The target is an NfeD-like C-terminal domain-containing protein: MTRETLVGRIGTVITAIRGGERAGEVRLVVAGIAHYYLAYAAAPVPPGSEVLVINHRGARQIDVEPWPIEEGL

The starting antibody Fv, numbered sequentially along each chain, is: VH: QVQLVQSGAEVKKPGASVKVSCKGSGYTFINSIMHWVRQAPGQRLEWIGEIDVADGSAYYNQKFKGRVTLTVDISASTAYMELSSLRSEDTAVYYCAREDDNLPPLSGMDVWGQGTLVTVSS VL: DVVMTQSPLSLPVTPGEPASISCRSSQSLLLFEDKSGLNWYLQKPGQSPQLLIYGASSRASGVPDRFSGSGSGTDFTLKISRVEAEDVGVYYCMQSAKAPLTFGQGTKVEIK

The predicted pose of the binder on its target:
């Protein structure tokens, strides 16, 4: 049985995402169960932030962006 | 005890498809990433792909050119790998292997099925 | 794809002696902090692979402490401090830092 993909899910940063190709860690809650992924973003994202999954790299690795998307302050 | 039990050996003709099952027991099935790996005679292990059991999100090795489909049946605690358009070079032992995704990433494939021999011959 | 190269490919050993297996990747396997996506597996004759080491240096559950892994980035080593007869088989390194996941050629360890 095939389910919805990871892309479009919201997660919480557990270990800071440092930006570039330096991963942090994100928790996704799927069917009430926590699942942990290594996550990359264009810019640093601190722990506790919510993020949107925008791509799945395989090997428990995802690309994310901040959620909701913030425009320049 | 944590265990993965696979379906039995298969003999197929070129161009056919095969669907291998992998039933998990002794753990919470949806807390896993199920990997599929094959080993042709005398060759190194080759990764086919992975599926997050909880939501069915899959990622495939591009080498298989869209010939592989991974699925799960949560109610049966069973994962499936279907490989289509079989060729003689697809003859191999096919393994399922779980990664516990309640653990941090990079925790490895800690439980493996017994393997399923798929033989492709005319 | 990341290429994994093991050496030696064949390793005859005497029981009670140490053994060492090298694994090199074509790209850095370092992902975050000091963790590398590098695992070691043993495939005993006629059996499925079994996980020995994950994250380059962490022993899997039930693995004896005579097995140890080390290394970071591109160069990794598996050591067996005292080889036992039950340790024979083919040892594989595997990288999980970049899909597709890839394995080394294997190192056949056998008693001489």
């Amino acid at each position: 049985m095939t389910r919805e993909t990871l892309v479009g899910r919201i997660g919480t940063v557990i270990t800071a995402i440092r930006g570039g190709e330096r991963a942090g860690e994100v928790r996704l809650v799927v069917a009430g169960i926590a699942h942990y992924y290594l996550a990359y973003a264009a810019a640093p994202v601190p722990p506790g932030s919510e993020v949107l999954v925008i791509n799945h790299r395989g090997a428990r690795q995802i690309d994310v962006e901040p959620w909701p998307i913030e425009e320049g302050l | 005890q944590v265990q993965l039990v696979q379906s039995g050996a298969e003999v197929k003709k070129p161009g056919a498809s095969v669907k291998v099952s992998c039933k998990g027991s002794g753990y919470t099935f949806i807390n896993s990433i199920m990997h599929w790996v094959r080993q042709a005679p005398g060759q190194r292990l080759e990764w086919i792909g992975e599926i997050d059991v909880a939501d069915g999100s899959a990622y495939y090795n591009q080498k298989f050119k869209g010939r592989v489909t991974l699925t799960v049946d949560i109610s049966a605690s069973t994962a499936y790998m279907e490989l289509s358009s079989l060729r003689s070079e697809d003859t191999a032992v096919y393994y399922c292997a779980r990664e516990d995704d309640n653990l941090p990433p990079l925790s490895g494939m800690d439980v493996w099925g017994q393997g399923t021999l798929v033989t492709v011959s005319s | 794809d990341v290429v994994m190269t093991q050496s030696p490919l064949s390793l005859p050993v005497t029981p009670g002696e140490p053994a060492s297996i090298s694994c090199r990747s074509s790209q850095s396997l370092l992902l975050f902090e000091d963790k590398s996506g590098l695992n070691w597996y043993l495939q005993k004759p006629g059996q499925s692979p079994q996980l020995l080491i994950y994250g380059a240096s962490s022993r899997a559950s039930g693995v004896p402490d005579r097995f140890s892994g080390s290394g970071s980035g591109t160069d990794f080593t598996l050591k067996i401090s005292r080889v036992e007869a039950e340790d024979v088989g083919v040892y594989y390194c595997m990288q999980s830092a970049k899909a597709p996941l890839t394995f080394g050629q294997g190192t056949k360890v056998e008693i001489k």

All structures and effects here are computed by predicting and comparing interfaces, and none is measured.

With the starting design as the template, what do heavy-chain D52W and Y59D do together? They are predicted to impair binding. In CDR-H2, Asp52 hydrogen-bonds to target His35 and Tyr37, while Tyr59 lies against target His56, Arg57 and Gly58. The mutant cannot be placed reliably, so its contacts and each swap's share of the loss are unknown.

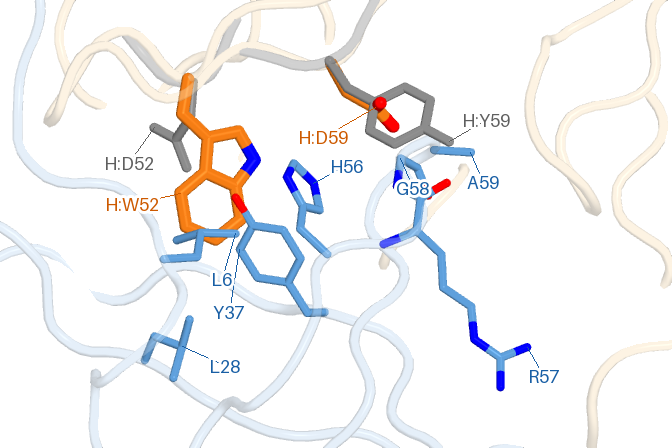
Heavy-chain D52W and Y59D are overlaid on the template's pose near target Tyr37 and His56 to Gly58, with old side chains gray, new ones orange and target residues blue. Each close-up shows one of several predicted models, with close polar atoms joined by dashes; the text counts only contacts that most of the models share.

How does heavy-chain S57V fare? The modelled interaction gets weaker. Ser57 touches target Leu6 and hydrogen-bonds to its backbone. Valine has no hydroxyl for such a bond, a plausible cause, although the mutant's pose is uncertain.

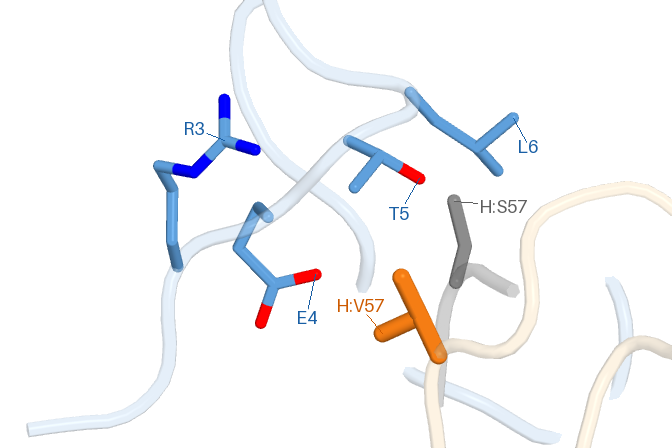
Heavy-chain S57V is shown beside target Arg3 to Leu6.

What follows from heavy-chain Y59N? Predicted affinity is lower. No dependable structure emerges, but asparagine is probably too small and polar to replace the ring lying along target His56 to Gly58.

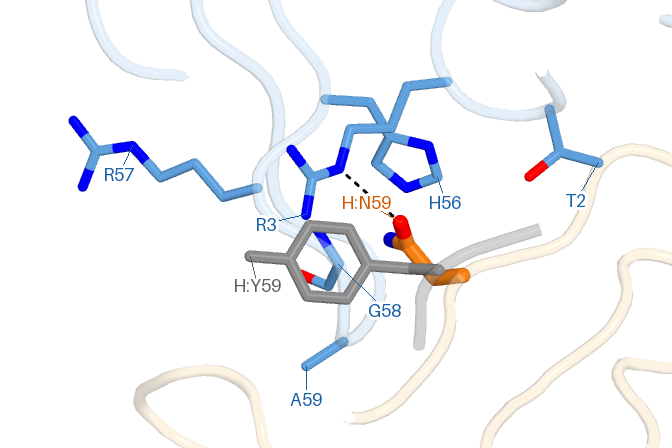
Heavy-chain Y59N is shown with target His56, Arg57 and Gly58.

What about heavy-chain P105N, in CDR-H3? This swap is expected to reduce affinity. Pro105 rests against target Leu38 and Arg60. The new contacts are unresolved, but asparagine may sacrifice both that packing and the stiffness proline gives a loop.

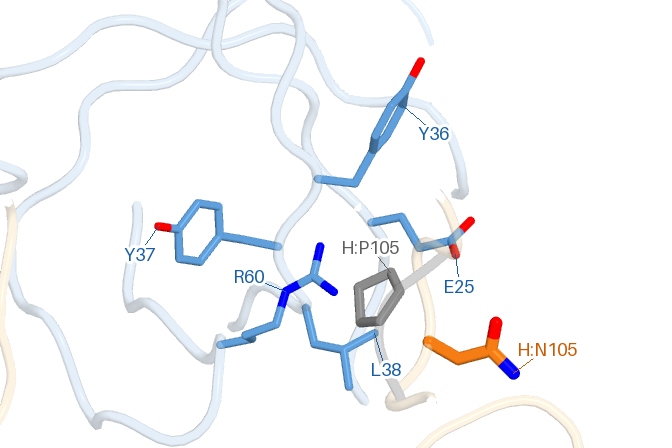
Heavy-chain P105N appears near target Tyr36, Leu38 and Arg60.

How does heavy-chain Y59W compare with the template? It is predicted to impair binding. Tryptophan is still aromatic, so the target surface at His56 to Gly58 may need tyrosine's particular size or shape. There is no trustworthy pose to confirm this.

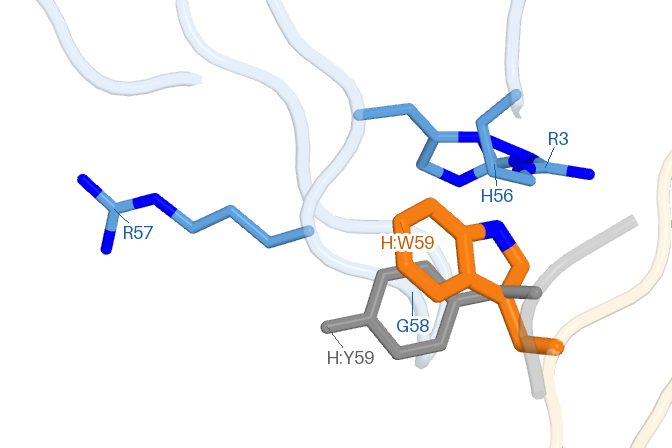
Heavy-chain Y59W is drawn with target Arg3 and His56 to Gly58.

What happens when heavy-chain N31Q and Y59A are combined? The modelled interaction weakens. Asn31, in CDR-H1, only grazes target Ile33, whereas alanine removes the well-packed ring of Tyr59. That makes Y59A the likelier cause, but neither swap is tested alone and the mutant's placement is unsure.

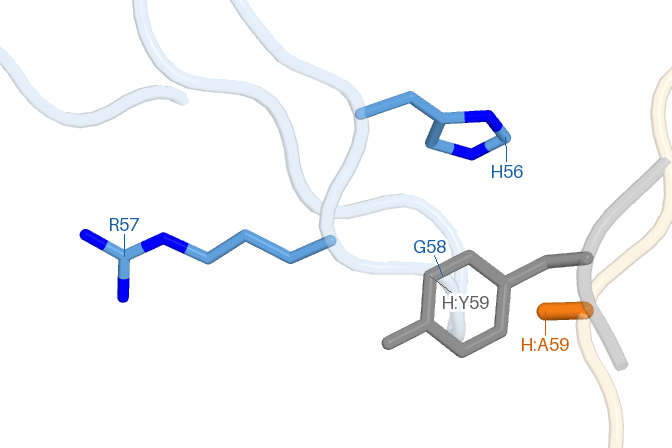
Heavy-chain Y59A is shown facing target His56, Arg57 and Gly58.

What is the effect of heavy-chain P105F? Predicted affinity falls. The mutant's geometry is unclear, but since both polar asparagine and hydrophobic phenylalanine lose ground, proline's compact ring and constrained backbone probably matter beside target Leu38 and Arg60.

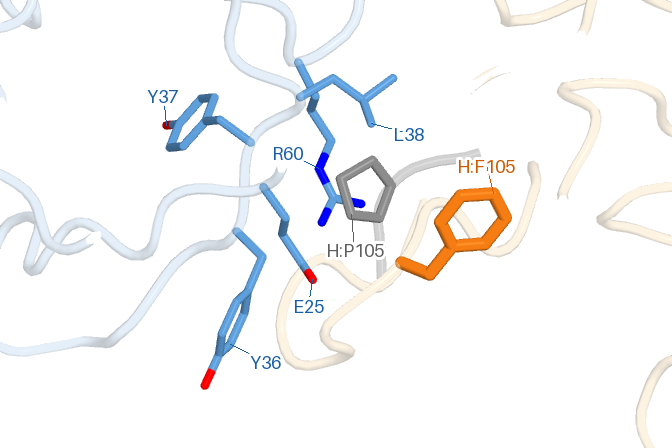
Heavy-chain P105F appears among target Glu25, Leu38 and Arg60.

Where does heavy-chain Y59L stand? It is expected to reduce affinity. Leucine is hydrophobic but offers no flat face to target His56, Arg57 and Gly58. This may explain the loss, though the model settles on no reliable arrangement.

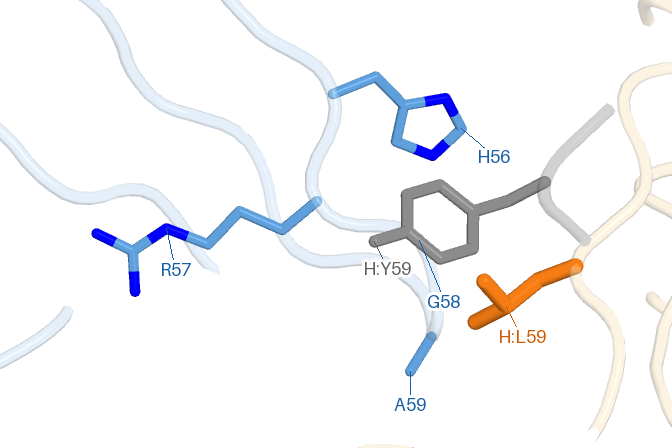
Heavy-chain Y59L is drawn beside target His56 to Ala59.

What comes of pairing heavy-chain E50H with A54N? The modelled interaction gets much weaker. In CDR-H2, Glu50 touches target Gly58 and hydrogen-bonds to the backbone of target Ala59, while Ala54 sits against target Val30 and His35. Histidine might break the bond and asparagine might crowd its neighbours, but the pose is doubtful and the two effects cannot be separated.

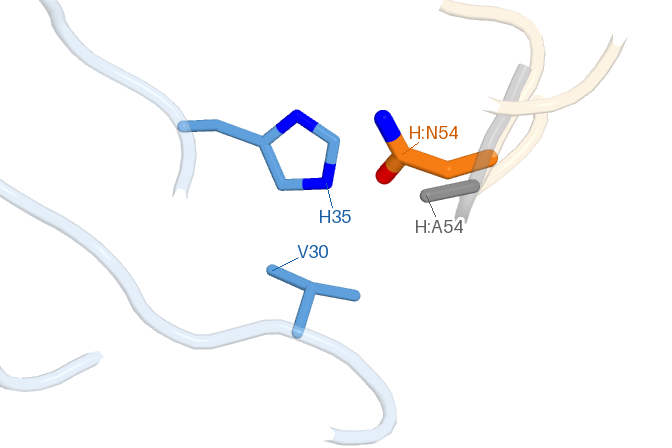
Heavy-chain A54N is shown with target Val30 and His35.

What does light-chain F32Y do in CDR-L1? Predicted affinity is about the same, and the template stays. Phe32 contacts target Thr15, Ala23 and Leu38, while tyrosine keeps only Leu38. The other contacts therefore seem to contribute little.

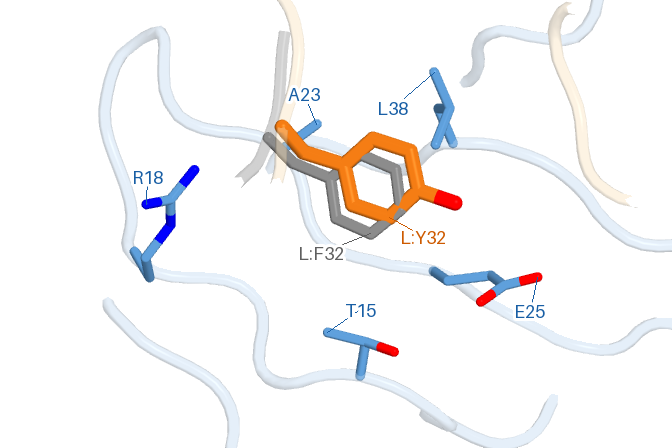
Light-chain F32Y appears near target Thr15, Ala23 and Leu38.

How do heavy-chain D55E and E99D perform together? They leave predicted binding essentially unchanged and are not kept. Both preserve their salt bridges, Glu55 with target Arg9 and Asp99 with target Arg60. The longer Glu55 reaches target Thr5 and Leu6, while the shorter Asp99 gives up packing against Arg60 and heavy-chain Ser57 loses its hydrogen bond. With the charges conserved, these shifts may cancel.

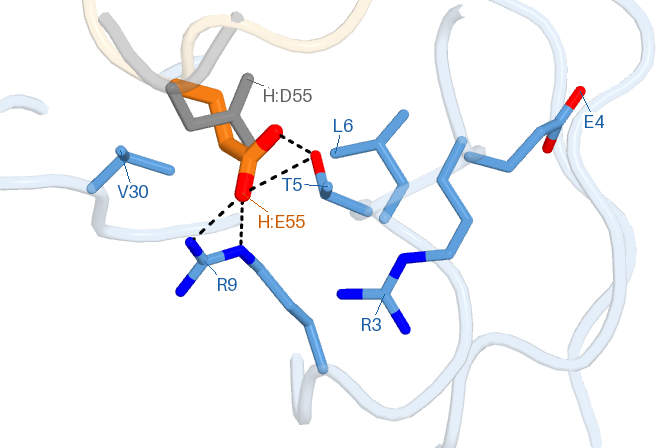
Heavy-chain D55E is drawn with target Thr5, Leu6, Arg9 and Val30.

And heavy-chain D52V with S57T? The modelled interaction holds roughly steady, so the template is unchanged. Val52 loses the hydrogen bonds to target His35 and Tyr37, but Thr57 bonds to the backbone of target Glu4 as well as Leu6, perhaps compensating. Threonine resembles valine in shape, so the contrast with S57V suggests that a hydroxyl is useful here in this template.

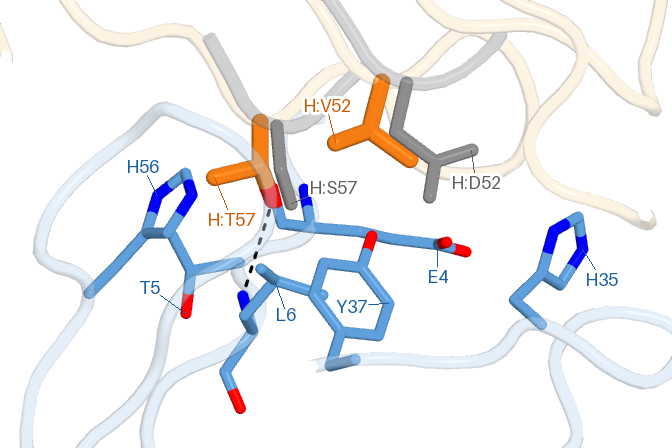
Heavy-chain S57T and D52V are shown with target Glu4, Leu6, His35 and Tyr37.

What results from heavy-chain D55F? It is expected to enhance affinity, and this mutant becomes the template. Asp55 makes a salt bridge with target Arg9 and touches Val30. Phenylalanine gives up the charge but nestles among target Leu6, Arg9, Leu28, Val30 and His35, with a backbone hydrogen bond to Thr5. Covering this largely hydrophobic patch apparently outweighs losing both the salt bridge and the hydrogen bond from heavy-chain Ser57.

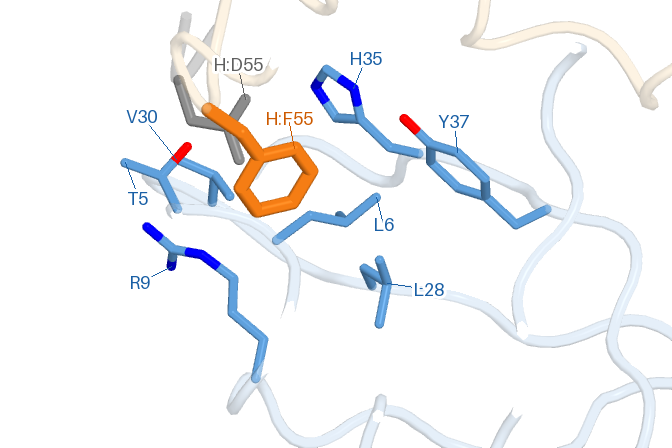
Heavy-chain D55F appears among target Leu6, Arg9, Leu28 and Val30.

How does this template respond to light-chain F32S? Predicted affinity hardly moves, and the swap is left behind. Phe32 here contacts target Thr15, Gly24, Glu25 and Leu38, whereas serine merely brushes target Arg18 and Ala23. As with tyrosine, shedding contacts at this position seems to cost little.

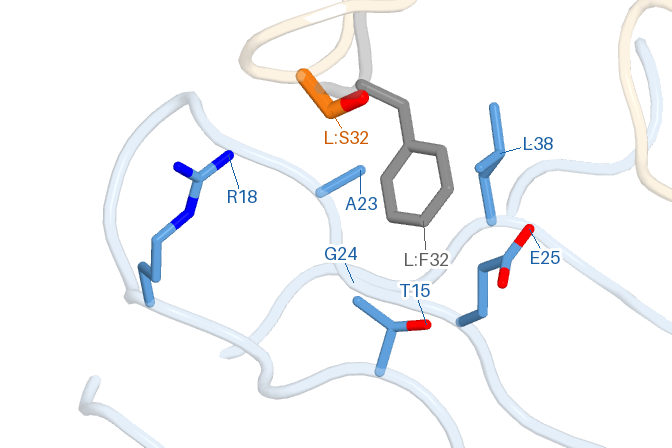
Light-chain F32S is drawn near target Thr15, Arg18, Ala23 and Leu38.

What if heavy-chain Y59L is joined by light-chain S96G? The pair is predicted to impair binding severely. Leu59 keeps target His56 but loses Arg57 and Gly58, and light-chain Ala99 also parts from Gly58. Light-chain position 96 only skims target Ala59 and Gln61, before and after. The lost packing fits the earlier Y59L result, though glycine may add to the damage by loosening CDR-L3.

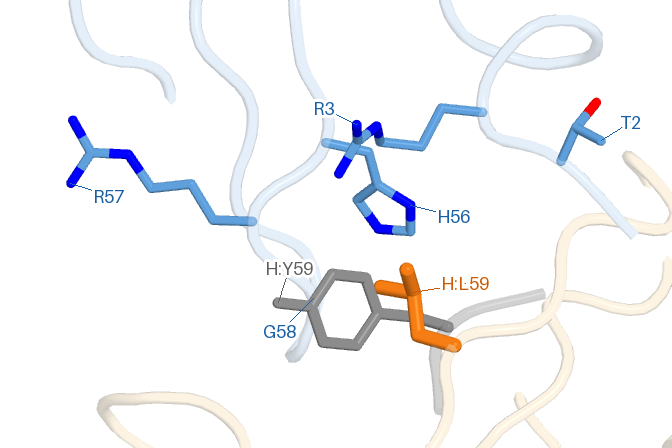
Heavy-chain Y59L is shown beside target His56, Arg57 and Gly58.

What does heavy-chain N102T do in CDR-H3? Predicted affinity is much higher, and the swap joins D55F in the template. Asn102 lightly touches target Ile33, Ala34 and Tyr36, while threonine packs against that isoleucine. Nearby, the backbones of heavy-chain Asp100 and Pro104 gain hydrogen bonds to target Arg60, although bonds to target His35 and Thr5 are lost elsewhere. The branched threonine may favor a loop shape that fits around Arg60.

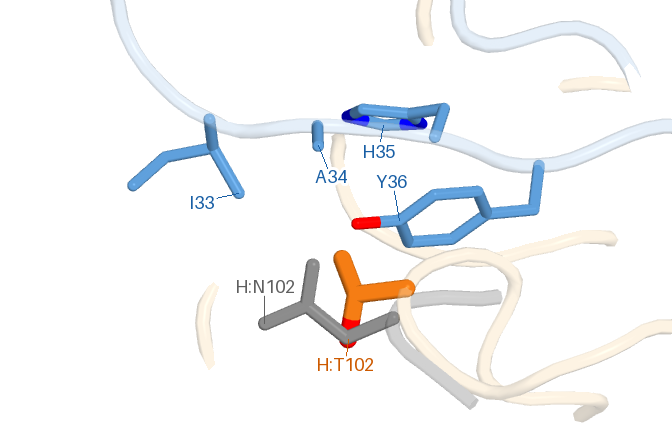
Heavy-chain N102T appears with target Ile33 to Tyr36.

How does heavy-chain D101L fare alongside light-chain F32I? The modelled interaction gets stronger, and both swaps enter the template. Leu101 gives up aspartate's hydrogen bond to target His35 but still packs there, adds target Tyr37, and keeps its backbone bonds to target Tyr36 and Arg60. Ile32 retains target Thr15, Gly24 and Leu38 while losing Ala23 and Glu25. A nonpolar side chain plausibly suits the rings of His35 and Tyr37, but neither swap can be credited alone.

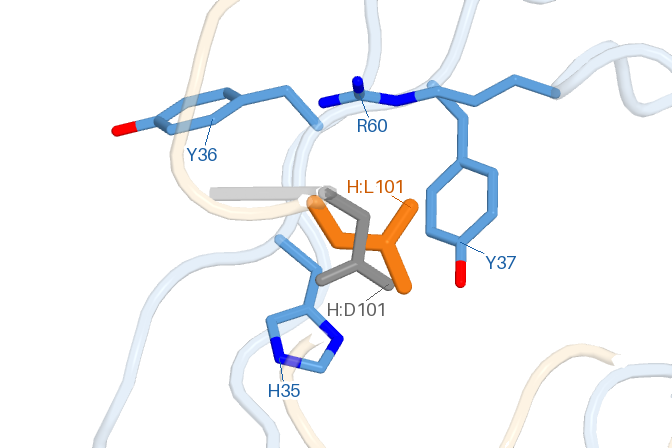
Heavy-chain D101L is drawn with target His35, Tyr36, Tyr37 and Arg60.

What happens with heavy-chain T102F and light-chain A97Y? They are expected to reduce affinity sharply and are not kept. Thr102 has only glancing contacts in this template. Phe102 packs against target Ile33, but heavy-chain Leu101 loses its backbone bond to target Tyr36 and its contact with Tyr37, and heavy-chain Pro104 loses its bond to target Arg60. Tyr97 preserves alanine's backbone bond to target Gln61. Either bulky ring could be displacing CDR-H3.

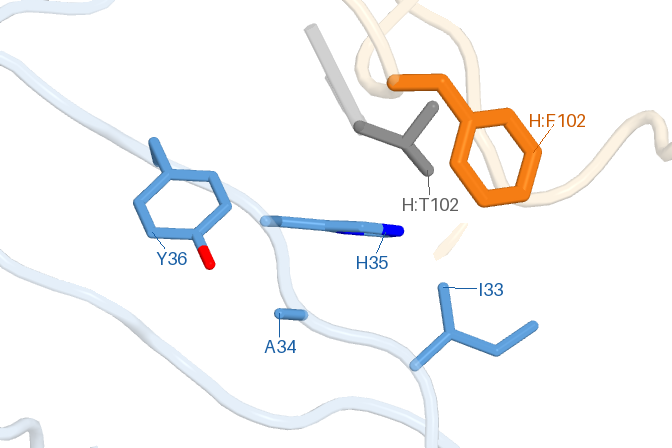
Heavy-chain T102F is shown beside target Ile33 to Tyr36.

The best design, with far higher predicted affinity than the start, carries heavy-chain D55F, D101L and N102T and light-chain F32I: VH: QVQLVQSGAEVKKPGASVKVSCKGSGYTFINSIMHWVRQAPGQRLEWIGEIDVAFGSAYYNQKFKGRVTLTVDISASTAYMELSSLRSEDTAVYYCAREDLTLPPLSGMDVWGQGTLVTVSS VL: DVVMTQSPLSLPVTPGEPASISCRSSQSLLLIEDKSGLNWYLQKPGQSPQLLIYGASSRASGVPDRFSGSGSGTDFTLKISRVEAEDVGVYYCMQSAKAPLTFGQGTKVEIK

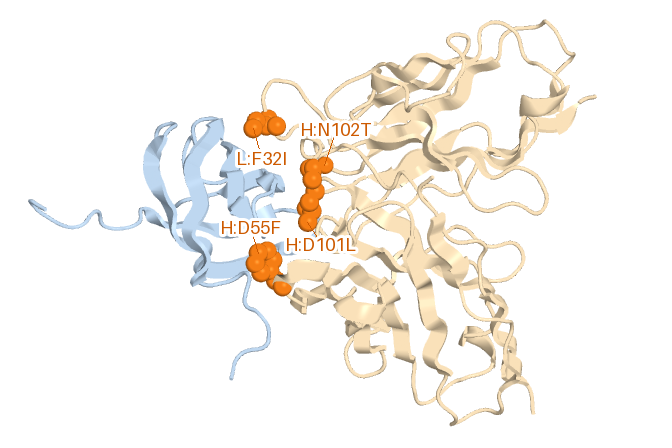
The final complex shows the target in pale blue, the binder in pale orange and the side chains that differ from the start as orange spheres.

The predictions favor a binder that surrounds target Arg60 with a salt bridge from heavy-chain Glu99 and backbone hydrogen bonds from CDR-H3. That loop does best with proline at 105, threonine at 102 and, on the evidence of a paired swap, leucine at 101 against target His35 and Tyr37. In CDR-H2, they favor phenylalanine at 55 on the patch of target Leu6, Leu28 and Val30, tyrosine at 59 along target Arg57 and Gly58, and probably Glu50 bonded to the backbone of target Ala59. Light-chain position 32 accepts varied side chains. The changes to avoid are replacing heavy-chain Tyr59 or Pro105, putting valine at heavy-chain 57, combining heavy-chain E50H with A54N, and adding large rings at heavy-chain 102 and light-chain 97 together.